# Mutating a nanobody against YtxJ

The starting design is a 124-residue nanobody that sits against a strand and a helix of its target, the bacillithiol system redox-active protein YtxJ from Membranihabitans. All structures and binding effects described here are computed, not measured.

Target sequence: MKNIKELQSTEDLDLLIERSKEKPQIIFKHSTSCSISAFVKNRVYKQLKSDSQDLDFNYLDLIQYRNISNLIADRFQVIHESPQIIVVSKGQSIYNASHLDISMDALPVVLEKIS

Starting nanobody: QVQLVESGGGLVQAGGSLKVSCAASGRTSSINVMAWFRQAPGKEREFVSGISRGGITRYADSVKGRFTISRDNTKNTVSLQMDSLKPEDTAVYYCAAVGKNYGVSTDPKLYDYWGQGTQVTVSS

Folding the sequences together gives this model.
């Protein structure tokens, strides 16, 4: 079963950072008003349906929660992009990809490096 | 294929300065991050400093304010200027690198390429 958490507050981000100390956390930032972001989101969610057991996936609606998007960019020292996927481990961004460079096939490779 | 070669290590007295350098060769266009790690005898390899192709830098707390990392993207070299050296800075210093989509990480497991290391010894 896929468990997709939604980031809606600074507390949600703080909890994500704490969880990242034990298991890597995936952040997916999405713009509800952008067709490229919608295309990428549909592709990502299709792939999540086929392989969900080992991924802690966290969704951010960056239009509605722009303050959280700004905190992510500052806290993890990544340039804001939309759409964007960020892998967080032990409180640090270890990988990110944006726009059409986003591929769920890359995540097993990233996760294997830190296992 | 990327090869990393360190240089510039040596013996220096406490309070002194030393500069170590790392040259990358091979398919260097794929490298985003170059970083320095160090390892003292009997201890784990630890992060010292790193720099991305775009100039984002990171320092371990123990060296911040004393060490300065710099990078020349045209020569594919990274340098670490080490000032106010202490005996506890004594270690083999390793250059490491990793490619696209990876940021500057403190975890050595994220780096794909490693140099042979250069010895830095700080005497009291």
């Amino acid at each position: 079963m896929k468990n997709i958490k939604e980031l809606q507050s600074t507390e949600d981000l703080d909890l994500l950072i704490e969880r990242s100390k034990e298991k890597p956390q995936i952040i997916f930032k999405h713009s509800t008003s952008c067709s490229i972001s919608a295309f990428v989101k549909n592709r990502v969610y299709k792939q999540l349906k086929s392989d969900s057991q080992d991924l802690d996936f966290n969704y951010l609606d960056l239009i509605q929660y722009r303050n959280i998007s700004n905190l992510i960019a500052d806290r993890f020292q990544v340039i804001h992009e939309s759409p964007q996927i960020i892998v967080v481990s032990k409180g640090q961004s270890i990988y990110n990809a944006s726009h059409l460079d986003i591929s769920m096939d890359a995540l097993p490779v990233v996760l294997e490096k830190i296992s | 294929q990327v090869q990393l070669v360190e240089s510039g290590g040596g013996l220096v007295q406490a309070g002194g300065s030393l500069k170590v350098s790392c040259a990358a060769s091979g398919r260097t266009s794929s490298i985003n991050v170059m970083a320095w790690f160090r390892q003292a005898p009997g201890k784990e390899r630890e992060f010292v400093s790193g720099i991305s192709r775009g100039g984002i830098t990171r320092y371990a707390d123990s060296v911040k304010g004393r060490f300065t990392i710099s990078r020349d993207n045209t020569k594919n070299t990274v340098s670490l200027q080490m000032d106010s050296l202490k005996p506890e800075d004594t270690a083999v210093y390793y250059c490491a690198a990793v490619g696209k989509n990876y940021g500057v990480s403190t975890d050595p497991k994220l780096y794909d390429y490693w140099g042979q290391g250069t010895q830095v010894t700080v005497s009291s």

Numbering runs sequentially along each chain, not by an antibody scheme. The binder's CDR3 loop makes most of the contacts: Asn101 pairs with the target strand, Tyr102 and Leu110 lie against both strand and helix, and Lys100 and Asp112 form salt bridges with target Asp101 and Lys113, respectively. Binder Thr106 and, from CDR2, Arg58 hydrogen-bond to target Gln92.

## Trial 1: Asn101Tyr

Problem: Is Asn101Tyr predicted to be deleterious to binding?

Solution: Yes, deleterious. Binder Asn101 rests on target Tyr95 and hydrogen-bonds to target Asp101 and the Asn96 backbone. The variant cannot be placed reliably, perhaps because tyrosine is too large so near the strand.

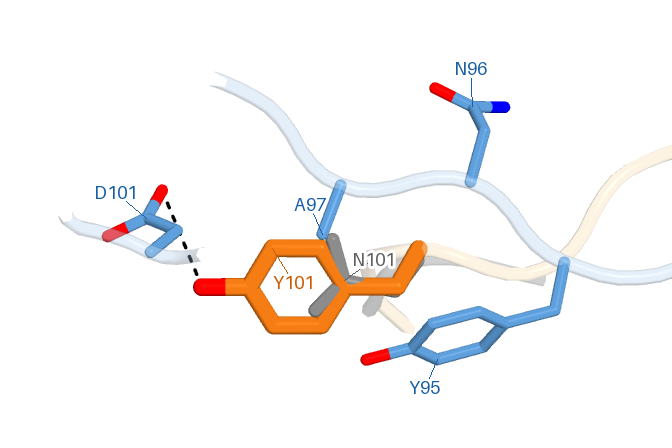
Asn101Tyr, with the old side chain gray, the new one orange, and target Tyr95, Asn96, Ala97 and Asp101 blue. Dashes in these pictures mark polar contacts in a single prediction; a bond that most other predictions lack is treated as absent in the text.

## Trial 2: Asn101Arg

Problem: Assess whether the Asn101Arg variant is predicted to gain or lose affinity.

Solution: It is predicted to lose a great deal. Target Asp101 might seem a natural partner for arginine, but no dependable pose emerges. The long side chain probably cannot reproduce asparagine's close-range hydrogen bonds.

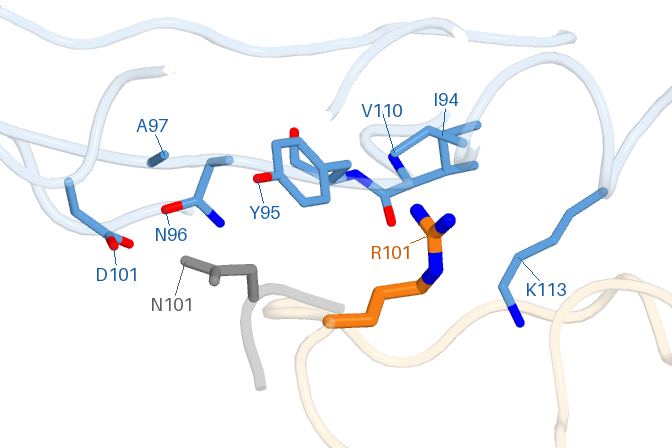
Asn101Arg, laid onto the earlier pose, with target Tyr95, Asn96 and Asp101.

## Trial 3: Tyr102Asn

Problem: True or false: with Tyr102Asn, predicted binding falls short of the running best.

Solution: True, far short. Binder Tyr102 nestles against target Tyr95, Val110 and Lys113. Small, polar asparagine presumably cannot cover this largely nonpolar patch, and the variant's placement is uncertain.

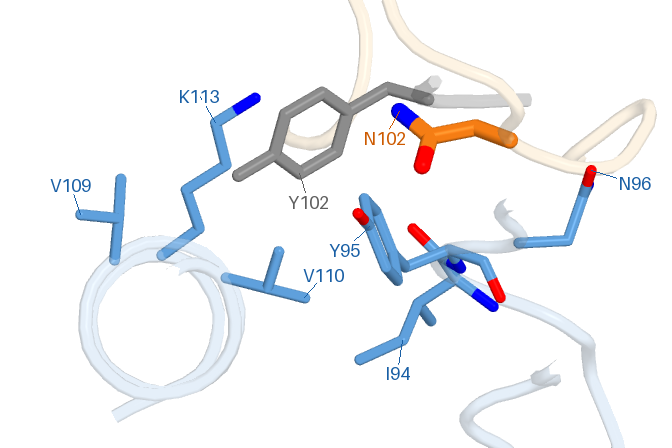
Tyr102Asn with target Tyr95, Val110 and Lys113.

## Trial 4: Asp112Ser

Problem: Tell me whether the Asp112Ser variant gains or loses predicted affinity.

Solution: It loses predicted affinity. Binder Asp112 forms a salt bridge with target Lys113, which neutral serine cannot do. That is the likely cause, though there is no trustworthy pose to confirm it.

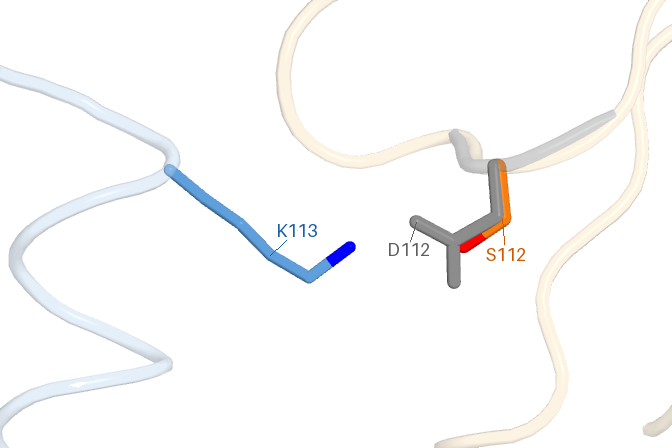
Asp112Ser, laid onto the earlier pose, with target Lys113.

## Trial 5: Tyr102Val

Problem: How does the Tyr102Val variant stack up against the running best?

Solution: Far behind on predicted binding, with no settled pose. Valine is hydrophobic but probably too short to span target Tyr95, Val110 and Lys113 as the ring does.

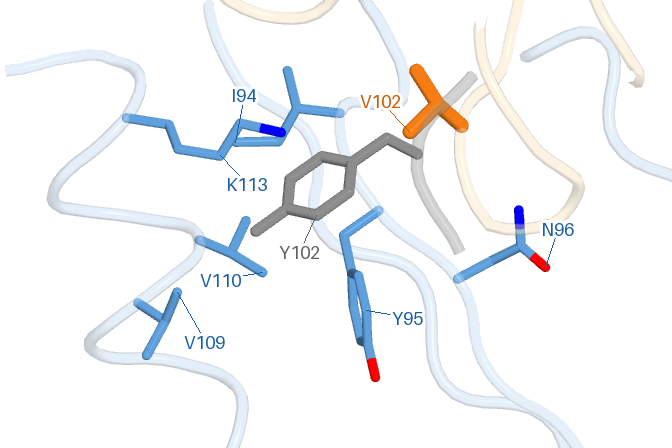
Tyr102Val with target Tyr95, Val110 and Lys113.

## Trial 6: Asn101Lys

Problem: Is Asn101Lys expected to harm binding?

Solution: Yes, severely. As with arginine, the modelled complex is unreliable. A positive charge on a long chain seems a poor substitute for asparagine's hydrogen bonds to target Asn96 and Asp101.

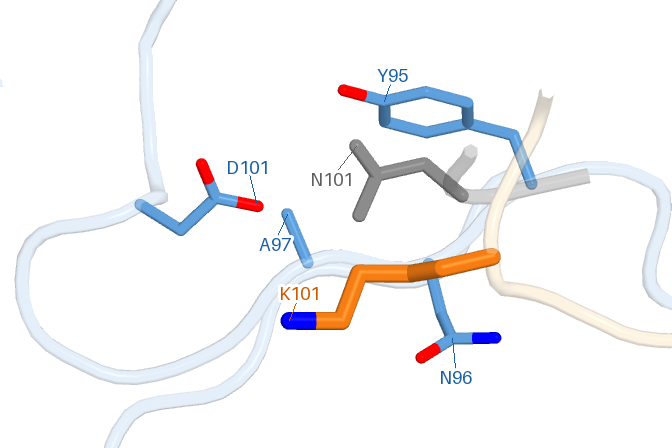
Asn101Lys, laid onto the earlier pose, with target Tyr95, Asn96 and Asp101.

## Trial 7: Tyr102Glu

Problem: Assess whether the Tyr102Glu variant is predicted to gain or lose affinity.

Solution: Its predicted affinity drops sharply. The new contacts are uncertain, but glutamate lacks the ring that covers target Tyr95 and Val110, and burying its charge there would probably be costly.

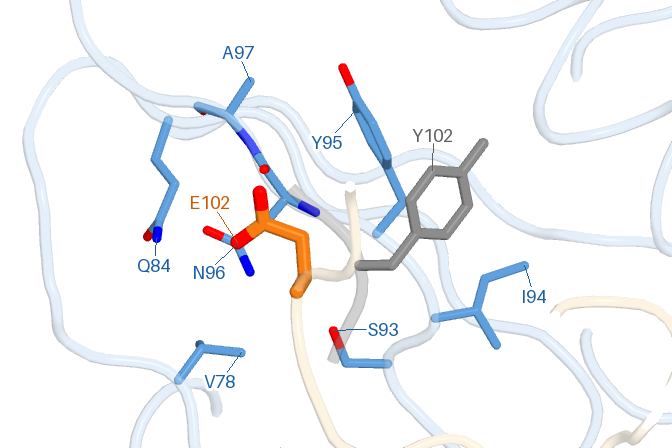
Tyr102Glu, laid onto the earlier pose, with target Ile94, Tyr95 and Asn96.

## Trial 8: Lys109Arg

Problem: True or false: with Lys109Arg, the nanobody is no longer expected to bind as well as the running best.

Solution: False; it is predicted to bind better, and the mutation is carried forward. Lysine only grazes the target's C-terminal end, whereas arginine lies against target Ile114 and hydrogen-bonds to its backbone. These gains apparently outweigh the nearby like charge of target Lys90.

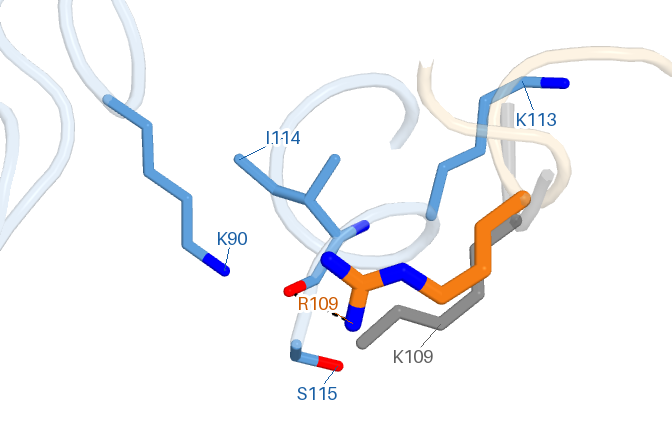
Lys109Arg with target Lys90, Lys113, Ile114 and Ser115.

## Trial 9: Gly103Asn

Problem: Tell me whether the Gly103Asn variant gains or loses computed affinity.

Solution: It gains greatly in predicted affinity and becomes the running best. Glycine merely brushes target Ile94. Asparagine settles along target Ser93, Ile94 and Tyr95, hydrogen-bonds to Ser93, Asn96 and the Tyr95 backbone, and pairs backbone to backbone with Ile94. Its amide, both donor and acceptor, seems well matched to this strand's polar groups.

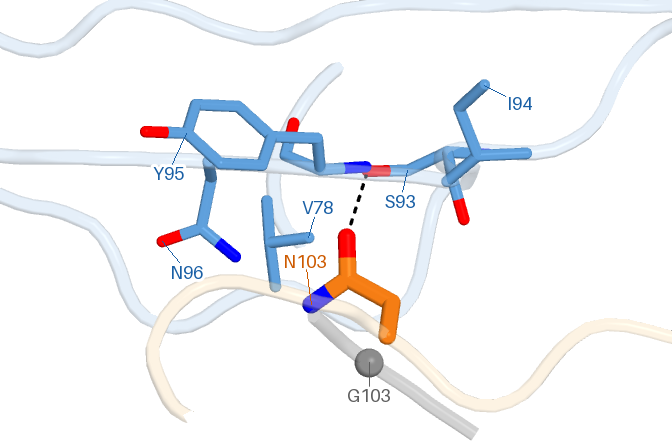
Gly103Asn with target Ser93, Ile94, Tyr95 and Asn96.

## Trial 10: Ser105Glu

Problem: How does Ser105Glu compare with the running best on predicted binding?

Solution: Far behind it. Serine hardly reaches target Gln92 and Ile94, and the variant has no reliable pose, so the contacts do not explain the loss. A charge beside nonpolar Ile94 may be unwelcome.

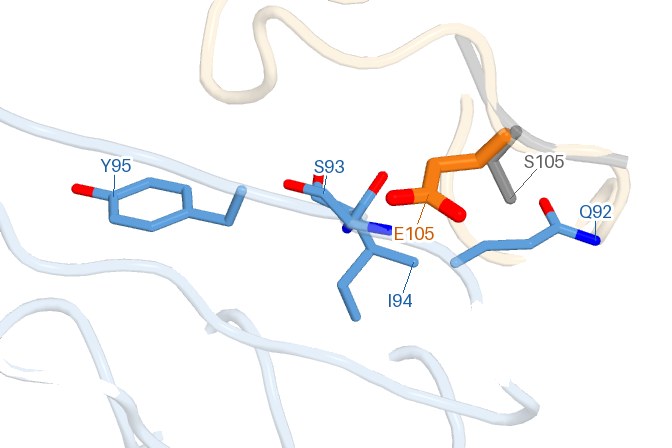
Ser105Glu, laid onto the earlier pose, with target Gln92 and Ile94.

## Trial 11: Asn101His and Thr106Asp

Problem: Are Asn101His and Thr106Asp together expected to be deleterious to binding?

Solution: No; the pair is predicted to be advantageous, and both are kept. Histidine preserves the backbone pairing with target Asn96 and the packing against Tyr95 and Ala97. It adds a hydrogen bond to the Asn96 backbone, and rests against target Asp101 instead of hydrogen-bonding to it. Its compact ring may fit where longer side chains do not. Binder Asp106 gives up threonine's bond to target Gln92 and makes no lasting contact. Neither mutation can be credited alone.

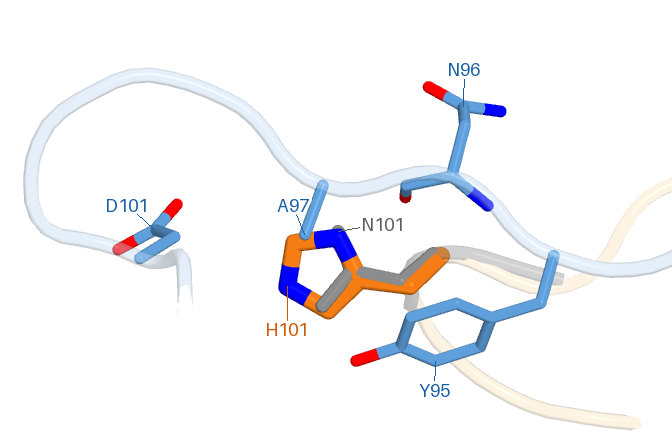
Asn101His with target Tyr95, Asn96, Ala97 and Asp101.

## Trial 12: Asn103Gly

Problem: Assess whether the Asn103Gly variant is expected to gain or lose affinity.

Solution: It is expected to lose heavily, so Asn103 stays. The hydrogen bonds along target Ser93 through Asn96 vanish, leaving a faint touch on Ile94. This reversal supports the importance of asparagine even in the altered loop.

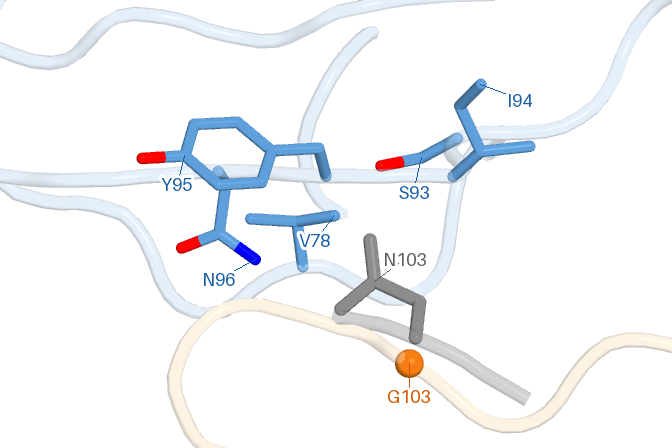
Asn103Gly with target Ser93, Ile94, Tyr95 and Asn96.

## Trial 13: Ile56Met

Problem: True or false: with Ile56Met, the nanobody is predicted to bind less well than the running best.

Solution: False; it is predicted to bind about as well. Either side chain at this CDR2 position leans on target Gln77, suggesting that exact shape matters little. The running best keeps Ile56.

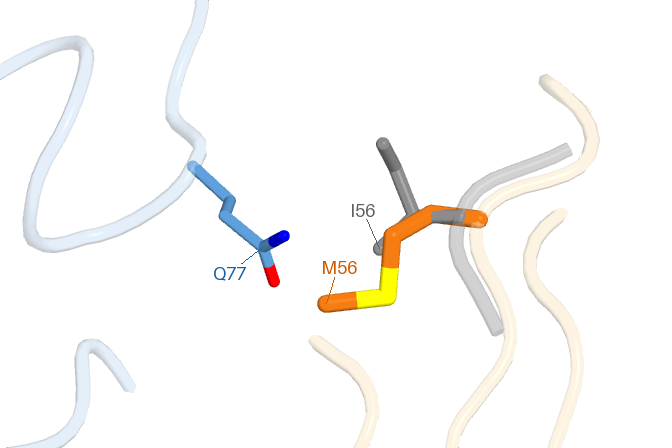
Ile56Met with target Gln77.

## Trial 14: Arg58Thr and Ser105Val

Problem: Tell me whether the variant with Arg58Thr and Ser105Val gains or loses modelled affinity.

Solution: It loses predicted affinity, and neither mutation is kept. Threonine drops arginine's hydrogen bond to target Gln92, while valine gains packing against target Ile94. Binder Asn103 also shifts a hydrogen bond from the backbone of target Tyr95 to that of Ser93. The lost Gln92 bond may outweigh the new packing, but the effects cannot be separated.

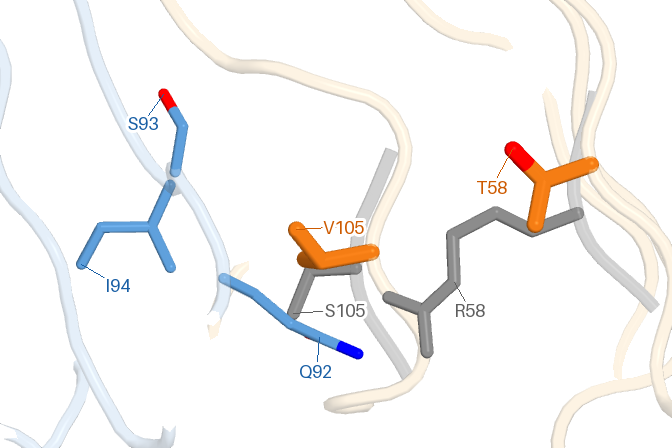
Ser105Val and Arg58Thr with target Gln92, Ser93 and Ile94.

## Trial 15: Arg58Lys

Problem: How does the Arg58Lys variant stack up against the running best?

Solution: Roughly level on predicted binding, so Arg58 stays. Lysine maintains the hydrogen bond to target Gln92, suggesting that either long donor serves.

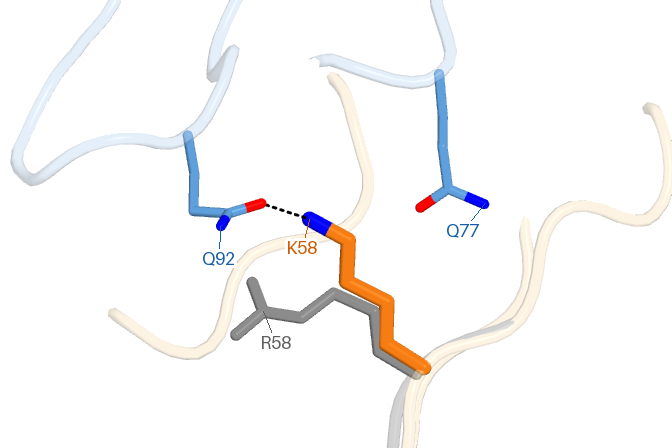
Arg58Lys with target Gln77 and Gln92.

## Trial 16: Ile56Leu and Tyr102Leu

Problem: Are Ile56Leu and Tyr102Leu together predicted to be deleterious?

Solution: Yes, strongly. Binder Leu56 still meets target Gln77, but Leu102 touches only target Tyr95, losing Val110 and Lys113. Binder Asn103 again trades the backbone of target Tyr95 for that of Ser93. Losing the ring is the likelier cause, given the other results at 102, though this trial does not isolate it.

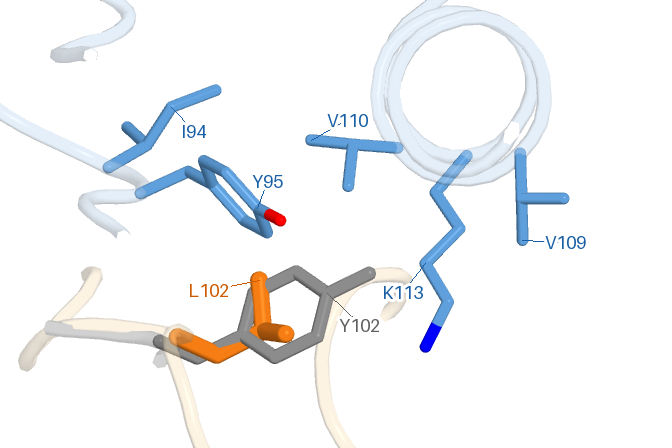
Tyr102Leu with target Tyr95, Val110 and Lys113.

## The final design and what YtxJ wants

The overall best comes from trial 11 and carries Asn101His, Gly103Asn, Thr106Asp and Lys109Arg. It is predicted to bind far better than the start, with a confidently modelled interface.

Final nanobody: QVQLVESGGGLVQAGGSLKVSCAASGRTSSINVMAWFRQAPGKEREFVSGISRGGITRYADSVKGRFTISRDNTKNTVSLQMDSLKPEDTAVYYCAAVGKHYNVSDDPRLYDYWGQGTQVTVSS

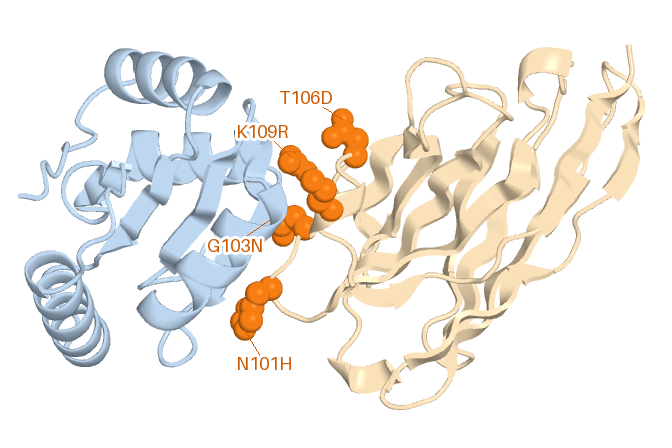
The whole final complex, with the target pale blue, the binder pale orange and the side chains that differ from the start as orange spheres.

The predictions favor a CDR3 that hydrogen-bonds along the target strand from Ser93 to Asn96 while covering the neighboring helix. On the binder, that means asparagine at 103, a compact polar residue at 101 (histidine, tested only alongside Asp106), and tyrosine at 102 to bridge strand and helix. Arginine at 109 holds the target's C-terminal backbone, and aspartate at 112 pairs with target Lys113. Binder Lys100 and Leu110 keep their salt bridge and packing but are untested.

In CDR2, the predictions accept isoleucine or methionine at 56 and a long donor, arginine or lysine, at 58. They disfavor tyrosine, arginine or lysine at binder position 101, smaller nonaromatic residues at 102, glycine at 103, glutamate at 105, and serine in place of the negative charge at 112.